# Side-chain substitutions in a minibinder against the toxin RelE

The site considered here mixes acidic side chains, nonpolar patches and exposed backbone across strands, loops and a short stretch of helix. A binder has to cover the nonpolar surface while compensating each polar group that it takes away from water. The target is the addiction module toxin RelE from Candidatus Yonathbacteria, and the binder is a helical miniprotein of 65 residues.

Target sequence: MYELAFAKSFRTSIKRLSQSKDSRIISARLEVVVESIRQRKTIDRKYKDHALRGEYLGYRECHIKPDVLLLYEVDEQMLLVTLVNIGSHSELFGS

Starting binder sequence: MPAPLRSNSPAARAMRELVASGLERSAVRRVIRQLGLRSFREFRELKRAYFQTPEGREALRELRA

Co-folded model of the target and the binder:
């Protein structure tokens, strides 16, 4: 089972999303996805989990909703998952 | 396994600042650039070495809270 760490940007973004009209569905889906990651279980295919490339090599993303992406990093040697950020593609990647 | 980090080394200082930033991705990129690391794998090795020090273990505990 993995331990969780939370980046500052993730904490800031989740506070913002908690005030959105979609907060309940985002929270529910995020809880499911994070638990799957913690337990080293397969993330349901509907969340489109995948590794990033290029300048984001070493990070993964999955789609909580079409334009609510979870950015995270898994260190298998430390058994540590860092939740880096959550938000739209432009909020995470600037485009 | 890399050697244990000295608390006053440039690498230990960079990791301390990264943790203080809250593990921001931009700060991770800055550490990689500042220390001349060749890859994200080298960064992960440094991160693991730092989190094995007494200071790093305490920092990790706080990040998990």
């Amino acid at each position: 089972m993995y331990e969780l760490a939370f980046a500052k940007s993730f904490r800031t973004s989740i506070k913002r999303l908690s005030q959105s009209k979609d907060s309940r569905i985002i929270s529910a889906r995020l809880e499911v996805v994070v638990e799957s990651i913690r337990q080293r279980k397969t993330i349901d295919r509907k969340y489109k989990d995948h590794a990033l490339r290029g300048e984001y090599l070493g990070y993964r993303e999955c789609h909580i909703k079409p334009d609510v992406l979870l950015l995270y990093e898994v260190d298998e040697q430390m058994l540590l998952v860092t939740l880096v950020n959550i938000g739209s593609h432009s909020e995470l990647f600037g485009s | 396994m890399p050697a244990p980090l000295r608390s006053n080394s440039p690498a230990a200082r960079a990791m301390r600042e990264l943790v203080a930033s809250g593990l921001e991705r931009s700060a991770v990129r800055r550490v990689i650039r500042q220390l001349g690391l060749r890859s994200f794998r080298e960064f992960r090795e440094l991160k693991r070495a730092y989190f094995q020090t007494p200071e790093g273990r305490e920092a990790l505990r706080e990040l998990r809270a």

Every structure and every statement about binding below comes from computation rather than measurement. Each variant is made from the best design so far and compared with it, and its substitutions are carried forward only where stated.

## 1. F40M

Binder F40, in helix 3, rests against target G58, Y59 and E73. The predicted effect of F40M on binding is unfavorable. The variant cannot be placed reliably on the target, so it is only an inference that a flexible chain fills this spot less well than the ring in the starting design.

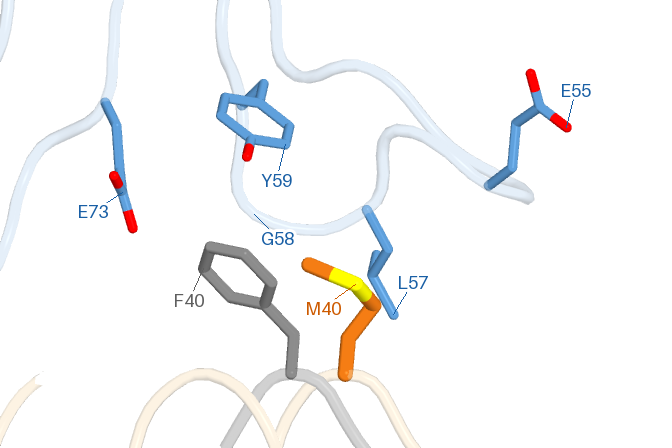
F40M, with the old side chain in gray, the new one in orange, and target residues including G58, Y59 and E73 in blue. Each close-up shows one of several predicted models, with close polar atoms joined by dashes; the description keeps to bonds found in a majority of the models.

## 2. E24Q, F40V and F51W

Binder loop residue E24 hydrogen-bonds to the backbone of target S9. In helix 3, F40 covers target G58, Y59 and E73, and F51 meets target M78. The variant's predicted affinity sinks far below that of the best design so far. Its contacts are uncertain. Valine may be too small or tryptophan too large, but the effects cannot be separated.

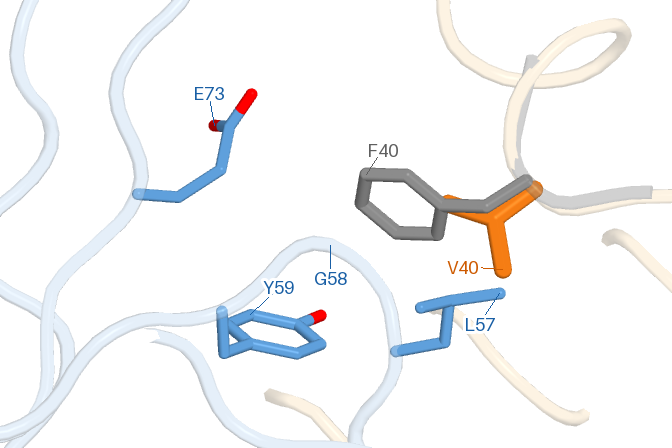
F40V, superimposed on the earlier pose, near target G58, Y59 and E73.

## 3. V28W and L63V

Binder V28, in helix 2, grazes target Y59, while the backbone of L63, in helix 4, hydrogen-bonds to target F6 and R11. This binder is predicted to bind far more weakly than the best design so far. No dependable complex emerges. Tryptophan might crowd the interface, or the β-branched valine might distort the hydrogen-bonding backbone.

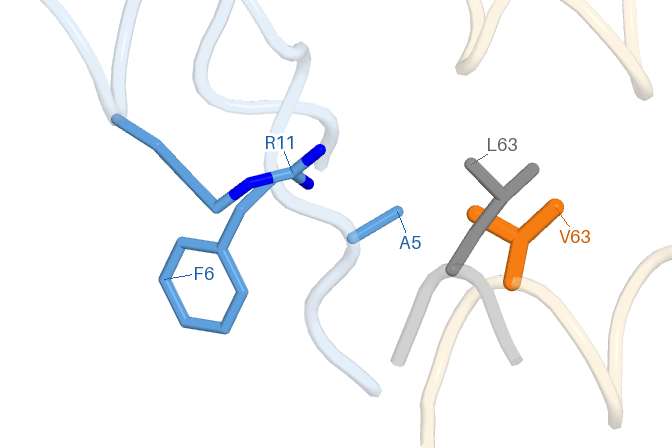
L63V beside target A5, F6 and R11.

## 4. F40N, R48M and R64A

Binder F40 lies on the patch around target Y59. R48, also in helix 3, forms a salt bridge with target D75, hydrogen-bonds to Q77 and leans on M78. Binder R64, in helix 4, pairs with target E3. Against RelE, the combination is computed to be strongly unfavorable. The new geometry is unresolved, but lost charge pairing and a small polar residue at position 40 are both plausible costs.

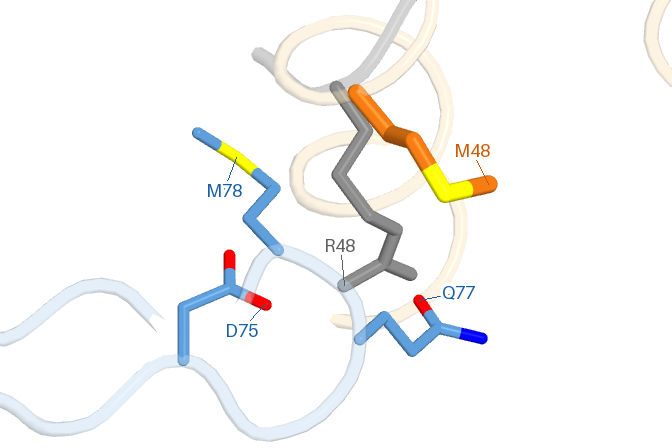
R48M with target D75, Q77 and M78.

## 5. E24L and A65I

Binder E24 bonds to the backbone of target S9, and the terminal A65 brushes target R11. The variant's expected affinity falls far below that of the best design so far. Its placement is unreliable. Leucine has no side-chain acceptor to replace the carboxylate, which may explain the loss, although A65I could contribute.

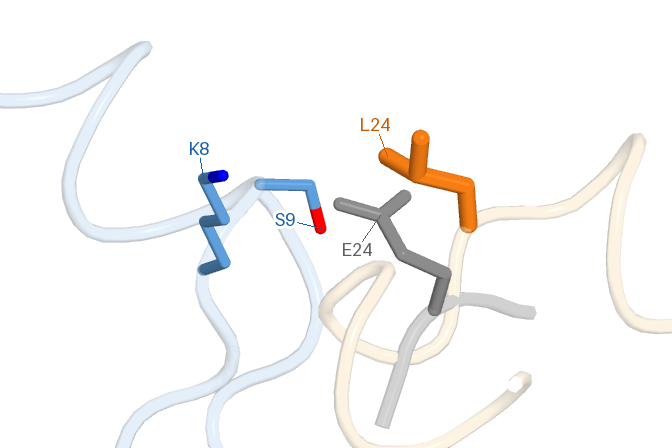
E24L next to target K8 and S9.

## 6. R64A

Binder R64 lies against target E3 and forms a salt bridge with it. With alanine here, the binder is modelled as binding more weakly than the best design so far. There is no trustworthy structure to inspect, but in this sequence the charge pair is probably lost without compensation.

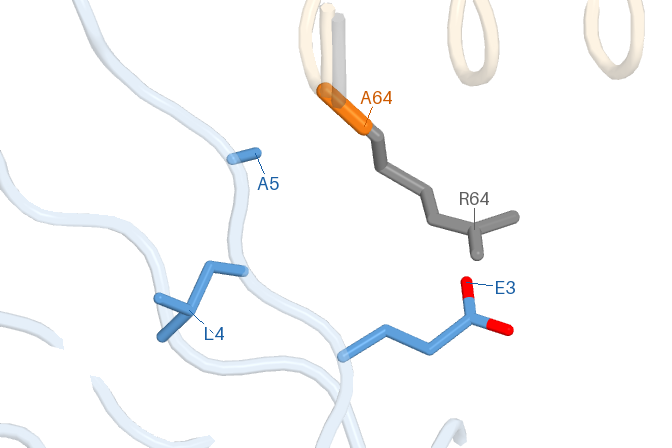
R64A alongside target E3, L4 and A5.

## 7. R44Y, K47Y and L63D

In binder helix 3, R44 and K47 form salt bridges with target E73, and R44 also hydrogen-bonds to the backbone of target G58 and V74. Binder L63 holds target F6 and R11 through its main chain. The predicted effect on binding is strongly unfavorable. No binding mode is well defined. Removing positive charge opposite target E73 is a likely cause, though it cannot be separated from L63D.

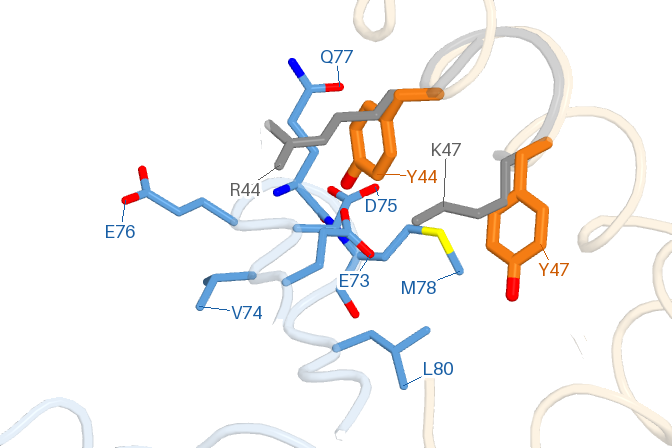
R44Y and K47Y, overlaid on the earlier pose, near target E73, V74 and D75.

## 8. R25F and L60V

Binder R25, in helix 2, hydrogen-bonds to the backbone of target E55 and lies along Y56 and Y59. Binder L60, in helix 4, contacts target L80. The variant's computed affinity drops below that of the best design so far. The new contacts cannot be assigned, but phenylalanine lacks arginine's hydrogen-bond donors, and valine may fall short of target L80.

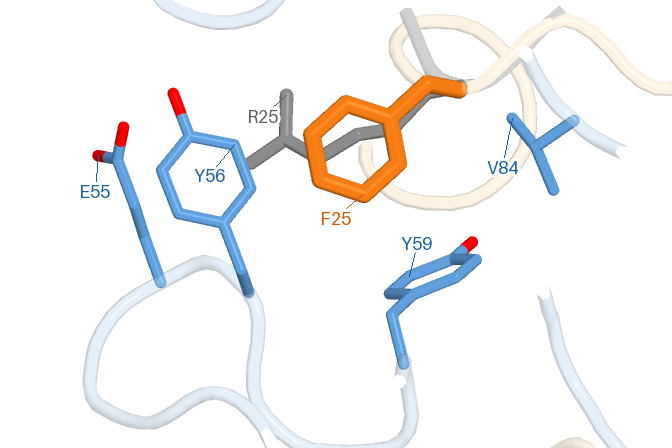
R25F among target E55, Y56, Y59 and V84.

## 9. S21G, S26E and R64A

Binder S21, in helix 1, skims target K8, S26 in helix 2 has no steady partner, and R64 pairs with target E3. This binder is predicted to bind far more strongly than the best design so far, and all three substitutions are carried forward.

G21 still only skims target K8, E26 makes no lasting contact, and A64 sits lightly against target L4, A5, F6 and R11. Binder E24 gains a hydrogen bond to target S9, while R25 loses its bond to the backbone of target E55. Because R64A alone is unfavorable, the gain presumably depends on one or both serine substitutions. Glycine may let the adjoining loop settle against the target, but the contacts do not fully explain so large a change.

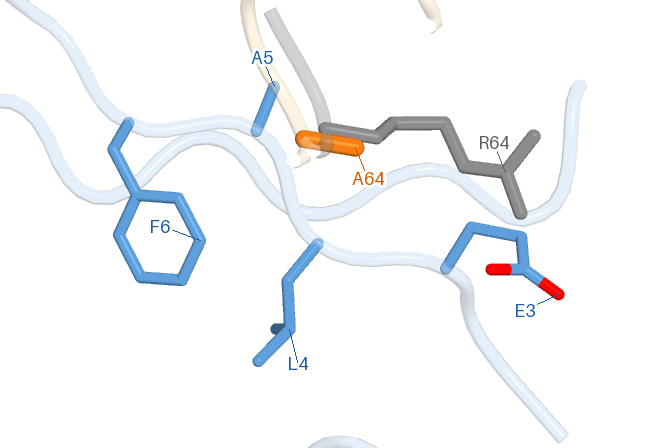
R64A with target E3, L4, A5 and F6.

## 10. E24L and F40H

Binder E24 now lies against target S9 and bonds to its backbone and side chain, while F40 still covers target G58, Y59 and E73. Against RelE, this pair is predicted to be strongly unfavorable. The complex is too uncertain to read. Each substitution may be a mismatch, with leucine removing hydrogen bonds and histidine adding polarity to a packing contact.

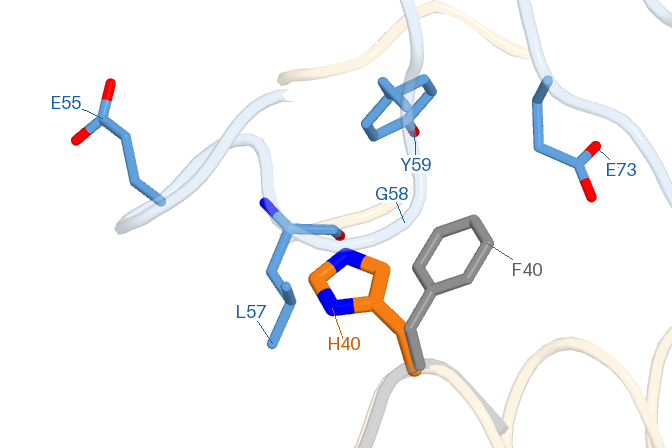
F40H, superimposed on the earlier pose, beside target G58, Y59 and E73.

## 11. F51W and E62I

Binder F51 nestles against target M78 and L80, and E62, in helix 4, just reaches target R11. The variant's modelled affinity sinks far below that of the best design so far. It finds no convincing position on the target. Both variants containing F51W fare poorly, which suggests limited room for an indole, but neither tests it alone.

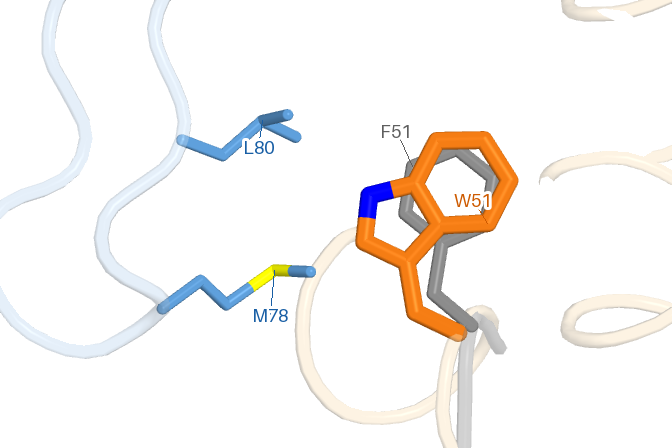
F51W, overlaid on the earlier pose, with target M78 and L80.

## 12. V28F, F40A and L63R

Binder V28 is in marginal contact with target Y59, F40 rests on that tyrosine and its surroundings, and L63 makes backbone bonds to target F6 and R11. This binder is expected to bind far more weakly than the best design so far. Its orientation is in doubt. Alanine would probably leave a gap at position 40, and the new arginine might repel target R11.

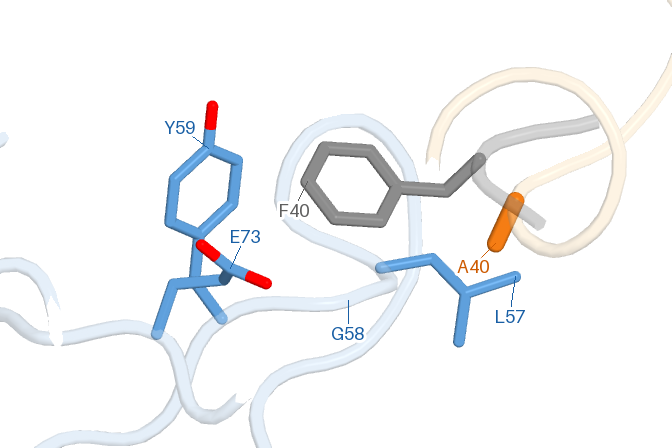
F40A, placed on the earlier pose, near target G58, Y59 and E73.

## 13. K47R

Binder K47, in helix 3, forms a salt bridge with target E73. The predicted effect of K47R on binding is favorable, and the substitution is kept. R47 retains the bridge to target E73 and adds one to D75. The charge is unchanged, so the gain probably comes from the longer reach and broader hydrogen-bonding edge of the guanidinium group.

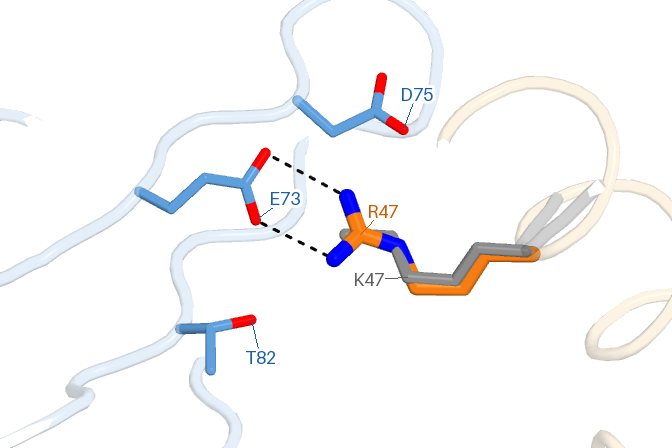
K47R with target E73, D75 and T82.

## 14. F40H

Binder F40 continues to cover target G58, Y59 and E73. The F40H variant's predicted affinity falls far below that of the best design so far. Histidine keeps these neighbours and adds a hydrogen bond to target E73, but binder E24 loses its close packing with target S9, and R44 its bond to the backbone of target V74. The new hydrogen bond probably does not repay the cost of taking a polar ring out of water.

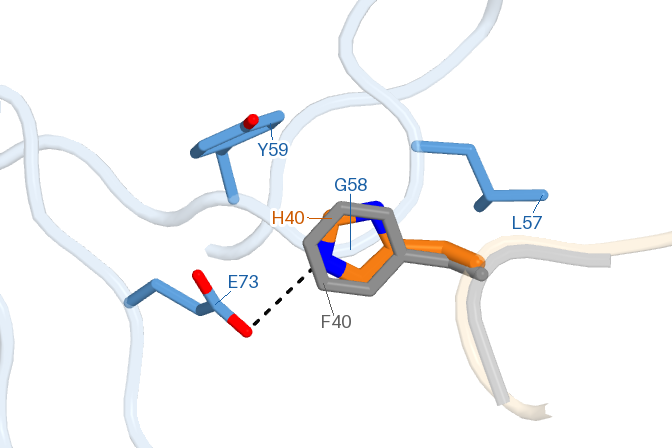
F40H among target L57, G58, Y59 and E73.

## 15. A12L and F40M

Binder A12, in helix 1, has no persistent target contact, whereas F40 sits on target G58, Y59 and E73. This binder is computed to bind more strongly than the best design so far, and both substitutions are carried forward.

M40 covers the same target residues, and L12 stays out of steady contact. Binder R44 loses its bond to the backbone of target V74, and R47 its bridge to target D75, so the contacts do not account for the gain. F40M alone is unfavorable in the starting design. Here L12 may stabilize the binder's fold, or the substitutions retained since then may make methionine a better fit.

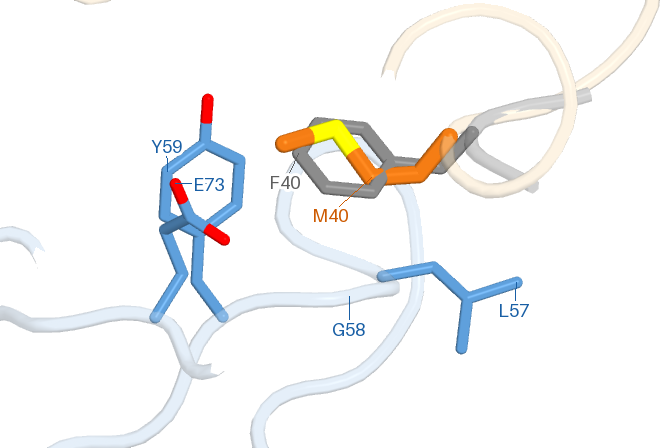
F40M beside target L57, G58, Y59 and E73.

## 16. R29E, L63Q and A64Q

Binder R29, in helix 2, forms a salt bridge with target E55. L63 bonds through its backbone to target F6 and R11, and A64 lightly touches these and target L4 and A5. Against RelE, the set is modelled as strongly unfavorable. No reliable arrangement results. E29 would probably repel target E55, and the glutamines may disturb the end of helix 4.

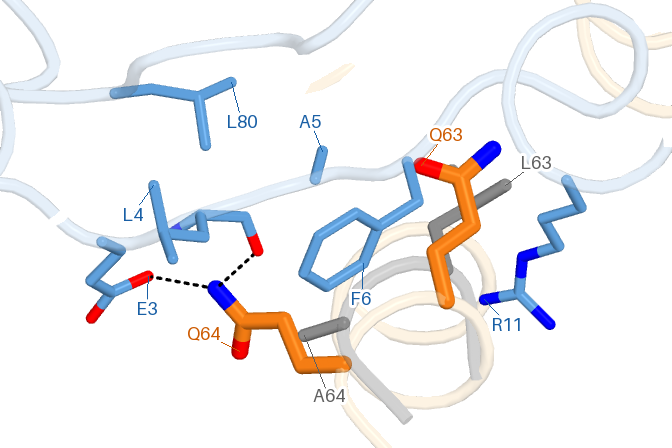
A64Q and L63Q near target L4, A5, F6 and R11.

## 17. R33Q and M40Y

Binder R33, in helix 2, has no stable target partner, and M40 lies on target G58, Y59 and E73. The variant's expected affinity drops below that of the best design so far.

Y40 occupies the same patch, and Q33 remains unengaged. Binder R44 and R47 regain their links to target V74 and D75, respectively. However, binder L23 loses contact with target A7, R25 loses a re-formed bond to the backbone of target E55, and R44 no longer lies against target D75. The bulkier tyrosine may shift the binder, although R33Q could share responsibility.

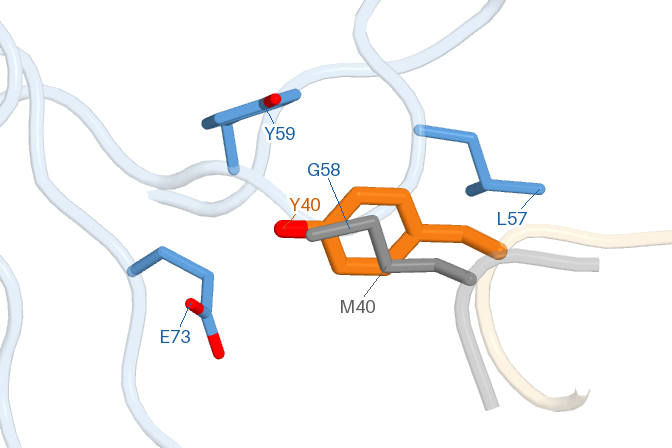
M40Y with target L57, G58, Y59 and E73.

## The resulting design

The best design overall is variant 15, which carries A12L, S21G, S26E, F40M, K47R and R64A. It is predicted to bind far more strongly than the starting design, and its interface is modelled with confidence.

Final binder sequence: MPAPLRSNSPALRAMRELVAGGLEREAVRRVIRQLGLRSMREFRELRRAYFQTPEGREALRELAA

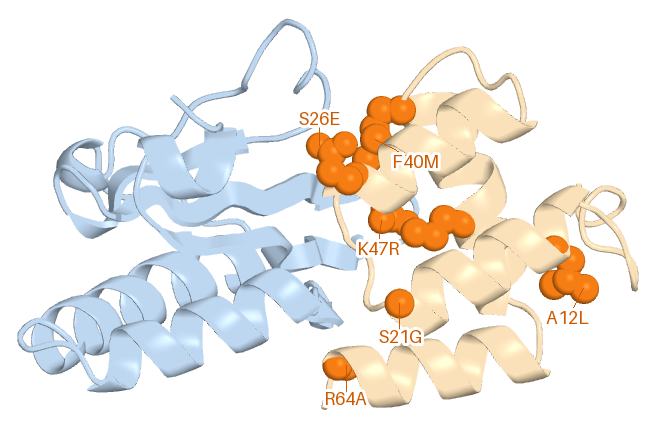
The final complex, with the target in pale blue, the binder in pale orange, and side chains that differ from the start as orange spheres.

## What this target wants from a binder

The predictions favor positive side chains opposite target E55, E73 and D75. Binder R29 pairs with the first, R44 and R47 with the second, and R48 with the third. Arginine does better than lysine at position 47. Every variant that removes one of these charges fares much worse, although always alongside other substitutions.

They also favor nonpolar packing next to these charges: phenylalanine or, depending on the surrounding sequence, methionine at binder position 40, F51 against target M78 and L80, and L60 against target L80. Histidine at position 40 is the clearest thing to avoid. Small residues or tyrosine there, tryptophan at 51 and large aromatics at 28 are disfavored only on the evidence of combinations.

Hydrogen bonds complete the modelled interface. Binder G22 and E24 engage target K8 and S9, binder R25 bonds to the backbone of target E55 while lying along Y56 and Y59, and the backbone of binder L63 meets target F6 and R11. The favored designs keep glutamate at 24, arginine at 25 and leucine at 63. The salt bridge to target E3 can be given up when S21G and S26E are present, so the predictions favor judging each contact together with the rest of the binder, including positions that scarcely meet the target.